The site on the target, an SDR family NAD(P)-dependent oxidoreductase from Obtectomera, posed a mixed chemical problem. An antibody Fv had to satisfy the backbone of an exposed strand edge, cover the nonpolar side chains of the sheet, and accommodate the acidic and basic residues of the adjoining helix. All structures and binding outcomes described here were computed, and none rested on an affinity measurement.

The target sequence was: MFSNKVVLITGASAGIGAATAACFAKEGASLAIVGRNETKLNDVARRCEKLGGEIYVIKADIAEDNEEK

The starting design was: VH: QVQLVQSGAEVKKPGSSVKVSCEASGVNFILASYSWVRQAPGQGLEWMGGIVPIIDLTNYAQKFQGRVTITADGLTSTVYMELSRLRSEDTAVYFCARKLTLYRGEYIYEIIWGQGTMVTVSA VL: DIQMTQSPSSLSASVGDRVTITCRASQSIEDLLNWYQQKPGKAPSLLIFSGSSLASGVPSRFSGSGSGTDFTLTISSLQPEDFATYYCQQDYETEWTFGQGTKVEIK

Predicted complex (target, then binder):
Amino acid sequence: MFSNKVVLITGASAGIGAATAACFAKEGASLAIVGRNETKLNDVARRCEKLGGEIYVIKADIAEDNEEK
Amino acid sequence: QVQLVQSGAEVKKPGSSVKVSCEASGVNFILASYSWVRQAPGQGLEWMGGIVPIIDLTNYAQKFQGRVTITADGLTSTVYMELSRLRSEDTAVYFCARKLTLYRGEYIYEIIWGQGTMVTVSA
Amino acid sequence: DIQMTQSPSSLSASVGDRVTITCRASQSIEDLLNWYQQKPGKAPSLLIFSGSSLASGVPSRFSGSGSGTDFTLTISSLQPEDFATYYCQQDYETEWTFGQGTKVEIK
């Protein structure tokens, strides 16, 4: 399990990033989700929390969708 | 409780630099974001820049671009702000602030401020 | 950048008064607006986040409303400890912008 680890997901406000966050939340991971749009990140965080997990939301001016790490 | 403790007051000459520290107590240092905000005597609040330590990303207000450097040290849970080429207009109280947003059975949104550091620039 | 304009710049009020302060953003910031209280010689203290949500430990006489560009902070019955300067701040962008402040003074 991922219970003692925090998984970092950049570009988490949309697309593959959001889906990846949901996958780890189902496994009980704590997440740090990072993206440019806090409203969209909050939507993702609420969904992930319902699946299980503790979700840190971090707004940052990163490139998303086309330059995600 | 999380606290932000800043370094002490400084008196500086024009043209010099100042580096102010902000030590975060508690957990989750790397999972928060940090900002530096200054306030000249009798004036309002002015954002200078911030850092997101987990991705080592800084962002600076255009007014301070080229004069301000913000860094973080995860080992000491400390954020630094260095302002160069000081002038009398830089006399102000400098605050650090920590933002943490978290979903853990409830929505947690916190912004905690340090006590401020007075920097006086005079000939 | 997003400019924040507060009104009024200052006001005088008595204990028990209802106080209303407004904040206007130069473009929509959704509901991502914070309100702070600052007393002389102290750091700002978060009162309201996300336009209307009360920060932990803040008395219920404080309330916030609005979204988009127009926001209001209300103190329903002013107390002696509420004489301070109040700031709005947008947290829509990664760069923060503050209103110029509203000083609430004893009449």

Numbering is sequential along each chain; binder residues are marked VH or VL, and unmarked residues belong to the target. In the starting model, CDR-H3 paired with the strand edge at I55 and V57, CDR-H1 met Y56, CDR-H2 covered L8 and the A60–I62 loop, and CDR-L3 gathered around K59. Each variant was made from, and compared with, the current lead, initially the starting design.

The first variant combined Y to G at VH position 103 with G to Y at VH position 105, and predicted binding was greatly reduced. VH Y103 had lain against N42, A45, R46, E49 and V57 and hydrogen-bonded to R46; glycine kept only the backbone bond to I55. The new tyrosine merely retained a backbone bond to E49, although VH Y107 reached N42. Lost packing was a plausible cause, but replacing the flexible VH G105 could also have strained the loop.

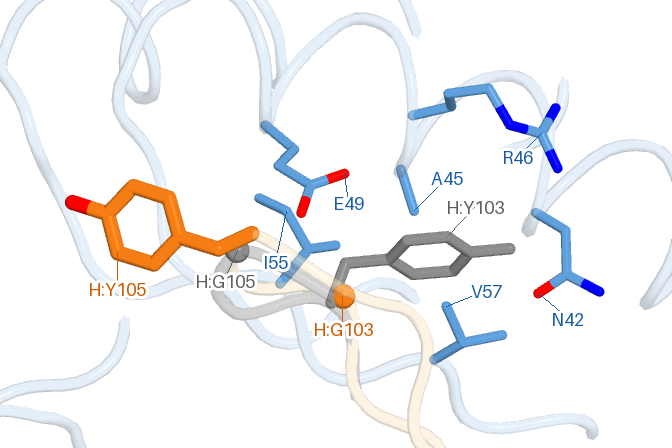
VH Y103G and G105Y near N42, A45, R46, E49, I55 and V57, with old side chains gray, new ones orange and target residues blue. Dashes in these pictures mark polar contacts in a single prediction; a bond that most other predictions lack is treated as absent in the text.

With E to D at VL position 93, predicted binding was essentially unchanged. Both residues bonded to K59 through their backbone, which a shorter side chain left intact.

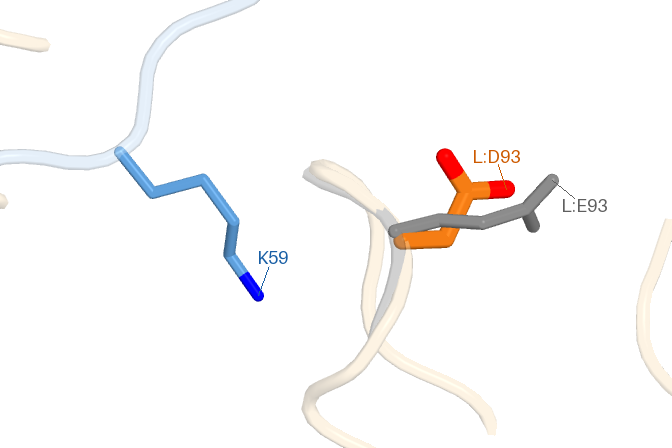
VL E93D beside K59.

Y to N at VH position 103 also left the modelled interaction about as strong as before. Asparagine kept the I55 backbone bond and touched A45 and E49, but gave up N42, R46 and V57. VH Y107 both packed against and hydrogen-bonded to N42, which may have compensated.

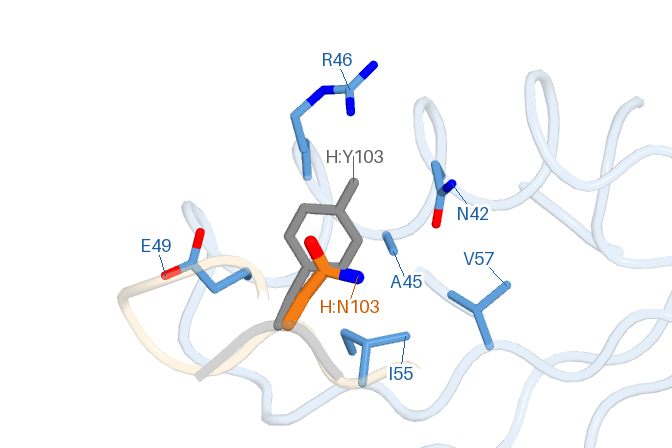
VH Y103N with N42, A45, R46, E49, I55 and V57.

A variant carrying L to Y at VH position 57 performed on a par with the current lead in silico. Tyrosine stayed against A60 and D61 and exchanged contact with I62 for a hydrogen bond to the D61 backbone, while VH I55 reached L8. The gains and the loss apparently balanced.

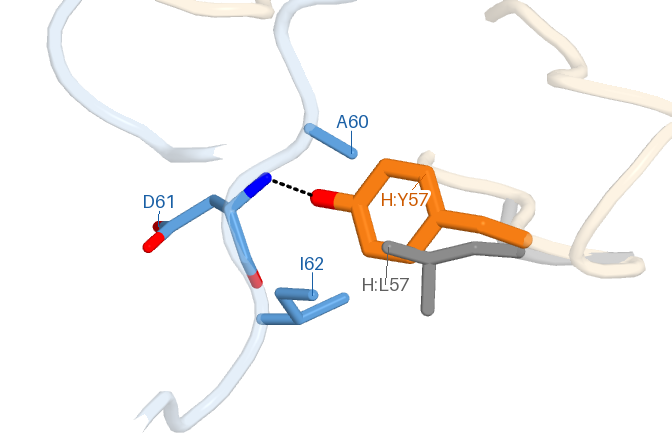
VH L57Y beside A60, D61 and I62.

When I to N at VH position 30 was paired with L to V at VH position 102, predicted binding improved. Neither residue at VH 30 made a lasting target contact, and the smaller valine kept Y56 while releasing E54. Valine favors extended backbones and might have suited this strand-pairing segment, but the contacts did not explain the gain, and neither mutation was tested alone. This variant became the current lead.

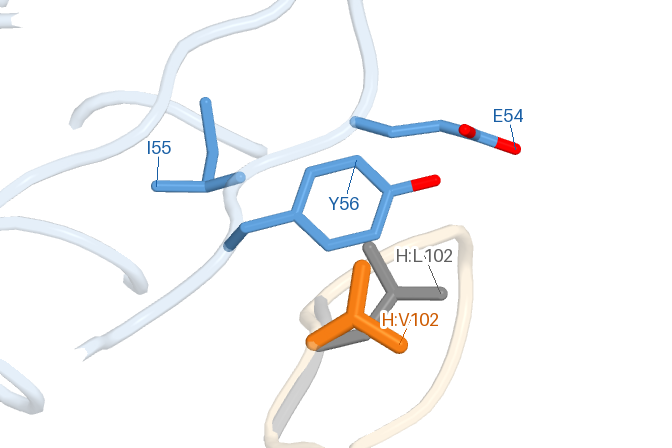
VH L102V near E54, I55 and Y56.

E to Q at VL position 93 made no appreciable difference to predicted affinity. The backbone bond to K59 persisted, suggesting that the negative charge had contributed little.

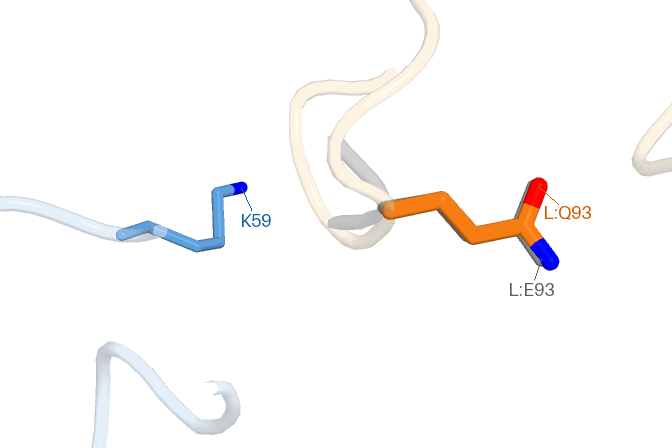
VL E93Q beside K59.

The modelled interaction became stronger with T to Q at VH position 101. Glutamine preserved both the backbone pairing and the packing that threonine had made with V57, and its longer side chain reached the helix to hydrogen-bond with E38. VL L32 also settled against E38. A neutral amide linking strand and helix probably accounted for the benefit, and the mutation was carried forward.

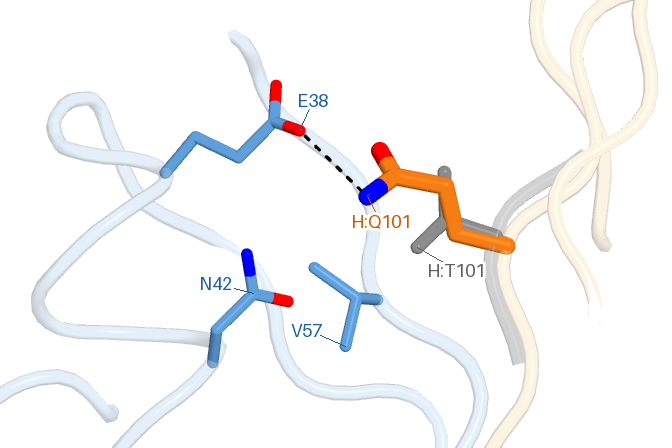
VH T101Q with E38, N42 and V57.

For Y to V at VH position 103, predicted binding was weaker. In the current lead, the tyrosine hydrogen-bonded to both N42 and R46. Valine retained A45, E49 and the I55 backbone bond but lost N42, R46 and V57, and the backbone bond from VH R104 to E49 disappeared. Asparagine had covered equally little, so size alone seemed an insufficient explanation; here, however, VH Y107 supplied no replacement contact and the neighboring backbone was disturbed.

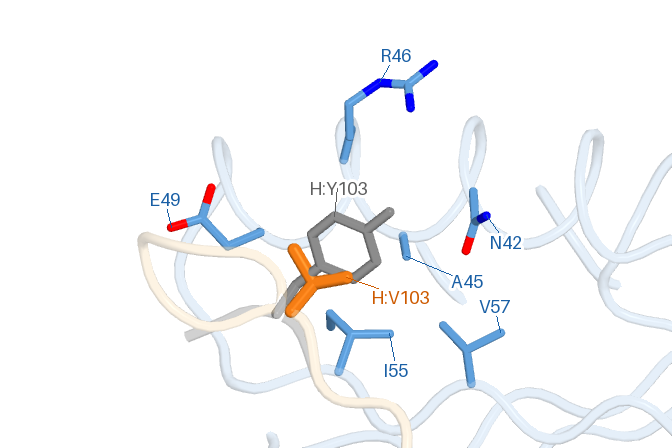
VH Y103V with N42, A45, R46, E49, I55 and V57.

L to R at VL position 32 left predicted binding unchanged. Arginine still packed against E38 and added a salt bridge to it, but VL T94 lost contact with A60 and D61. That loss, or the cost of desolvating the charges, may have cancelled the benefit.

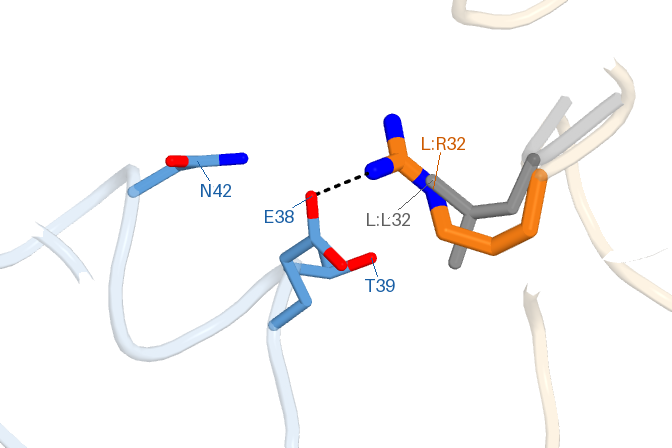
VL L32R near E38, T39 and N42.

Combining Q to R at VH position 101 with Y to V at VH position 103 was expected to reduce affinity sharply. Arginine kept the V57 contacts, formed a salt bridge with E38 and hydrogen-bonded to N42, and VH Y107 reached R46. Valine brought the same losses as before, and VH L31 also parted from V6. Since valine alone had been less damaging, arginine appeared to add to the penalty in this background, perhaps by crowding a site where VH K99 already paired with E38.

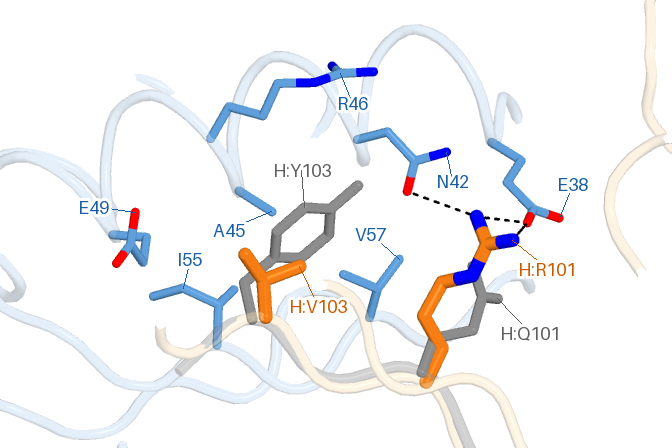
VH Q101R and Y103V with E38, N42, A45, R46, E49, I55 and V57.

The variant with V to M at VH position 102 and Y to L at VH position 103 underperformed in silico. Methionine kept Y56 and regained the E54 contact once made by leucine. At VH 103, leucine covered A45, R46 and E49 but missed N42 and V57 and made no side-chain hydrogen bonds; the VH R104 backbone bond to E49 was again lost. Either mutation could have been responsible.

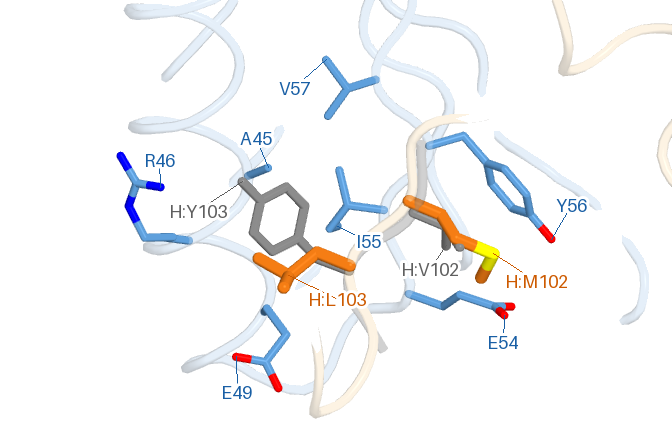
VH V102M and Y103L with A45, R46, E49, E54, I55, Y56 and V57.

Predicted binding was reduced by V to L at VH position 52 together with Y to W at VH position 103. Leucine met I58 as valine had. Tryptophan kept the helix packing and the N42 hydrogen bond but lost V57 and the bond to R46. Farther away, VH L57 left A60 and D61, and VL E93 released K59, suggesting that one or both larger side chains had shifted the fit.

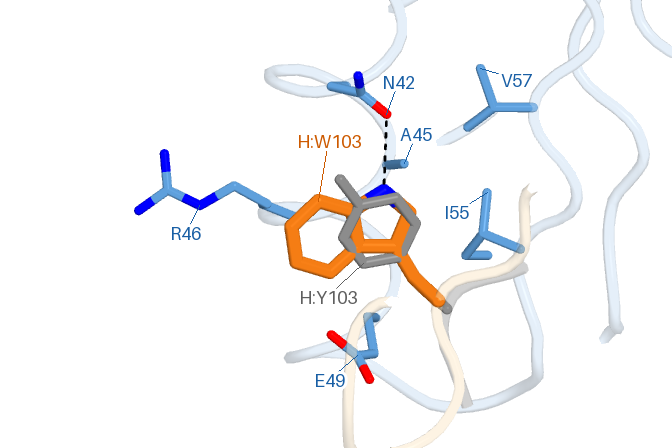
VH Y103W with N42, A45, R46, E49, I55 and V57.

Y to F at VH position 103 matched the current lead in predicted binding. Phenylalanine lost the hydrogen bonds to N42 and R46 but reproduced all the packing, including that with V57, while VH Q101 moved against E38. The ring therefore seemed to matter more than its hydroxyl.

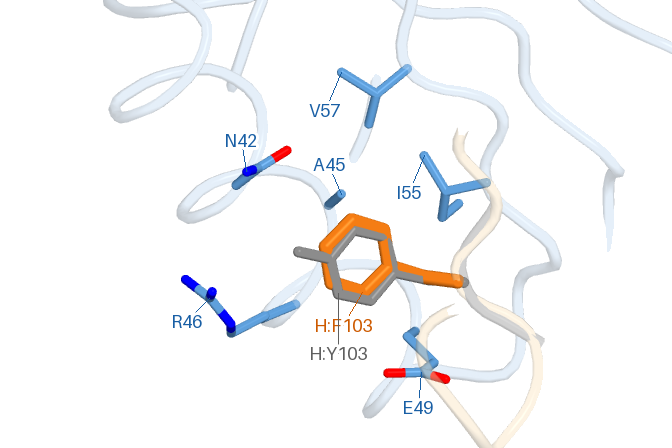
VH Y103F with N42, A45, R46, E49, I55 and V57.

R to S at VH position 104, introduced with E to N at VH position 106, was expected to enhance affinity. Serine gave up the salt bridge with E54 but stayed against that residue and kept the backbone bond to E49. VH 106 only grazed E49 before and after, and VH Q101 gained a hydrogen bond to N42. Removing an acid near E49 might have eased repulsion, though the two mutations could not be separated. Both entered the current lead.

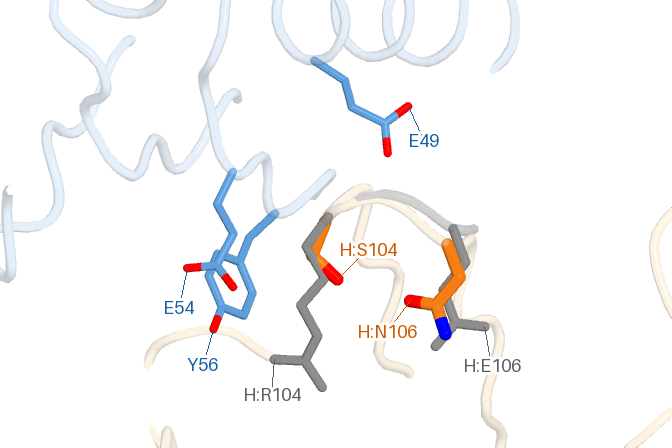
VH R104S and E106N near E49, E54 and Y56.

With L to Q at VH position 100 and E to K at VL position 93, the modelled interaction was neither stronger nor weaker. Glutamine lay against Y56 as leucine had, lysine kept the backbone bond to K59 despite the charge reversal, and VH Q101 added packing with E38. Neither mutation was retained.

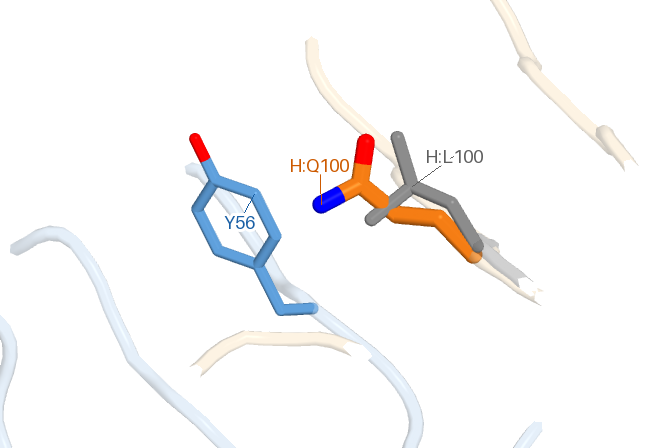
VH L100Q beside Y56.

The best design overall carried I to N at position 30, T to Q at 101, L to V at 102, R to S at 104 and E to N at 106, all in VH. Its predicted binding was far stronger than that of the starting design, and its interface was modelled with confidence.

Its sequence was: VH: QVQLVQSGAEVKKPGSSVKVSCEASGVNFNLASYSWVRQAPGQGLEWMGGIVPIIDLTNYAQKFQGRVTITADGLTSTVYMELSRLRSEDTAVYFCARKLQVYSGNYIYEIIWGQGTMVTVSA VL: DIQMTQSPSSLSASVGDRVTITCRASQSIEDLLNWYQQKPGKAPSLLIFSGSSLASGVPSRFSGSGSGTDFTLTISSLQPEDFATYYCQQDYETEWTFGQGTKVEIK

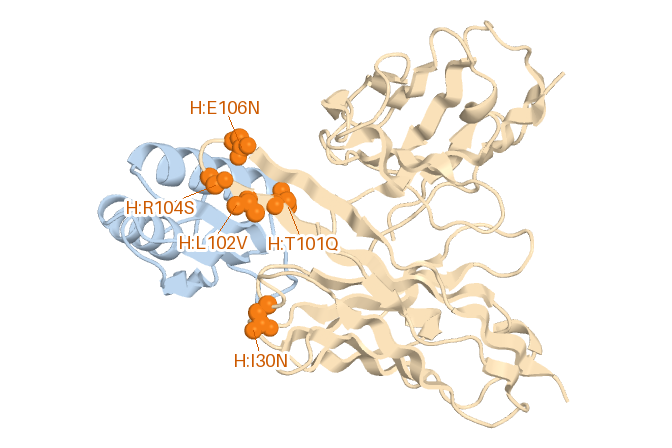
The final complex, with the target pale blue, the binder pale orange and the side chains that differ from the start as orange spheres.

Taken together, the predictions favored a CDR-H3 whose backbone paired with I55 and V57 and bonded to E49. At VH 101 they favored glutamine, reaching E38 and N42. At VH 103, tyrosine or phenylalanine spanned the helix and V57, while asparagine was tolerated in the starting background. Valine at VH 102 and small neutral residues at VH 104 and 106 were favored as parts of paired changes. Nonpolar side chains at VH 31, 52, 54, 55 and 57 covered the sheet and adjoining loop, and VH K99 and VL D91 paired with E38 and K59, although most of these were never varied. VL 93 bound through its backbone and accepted acidic, neutral or basic side chains. The predictions argued against valine at VH 103 and against the combinations that placed glycine, leucine or tryptophan there, and they gave no reason to add further salt bridges to E38.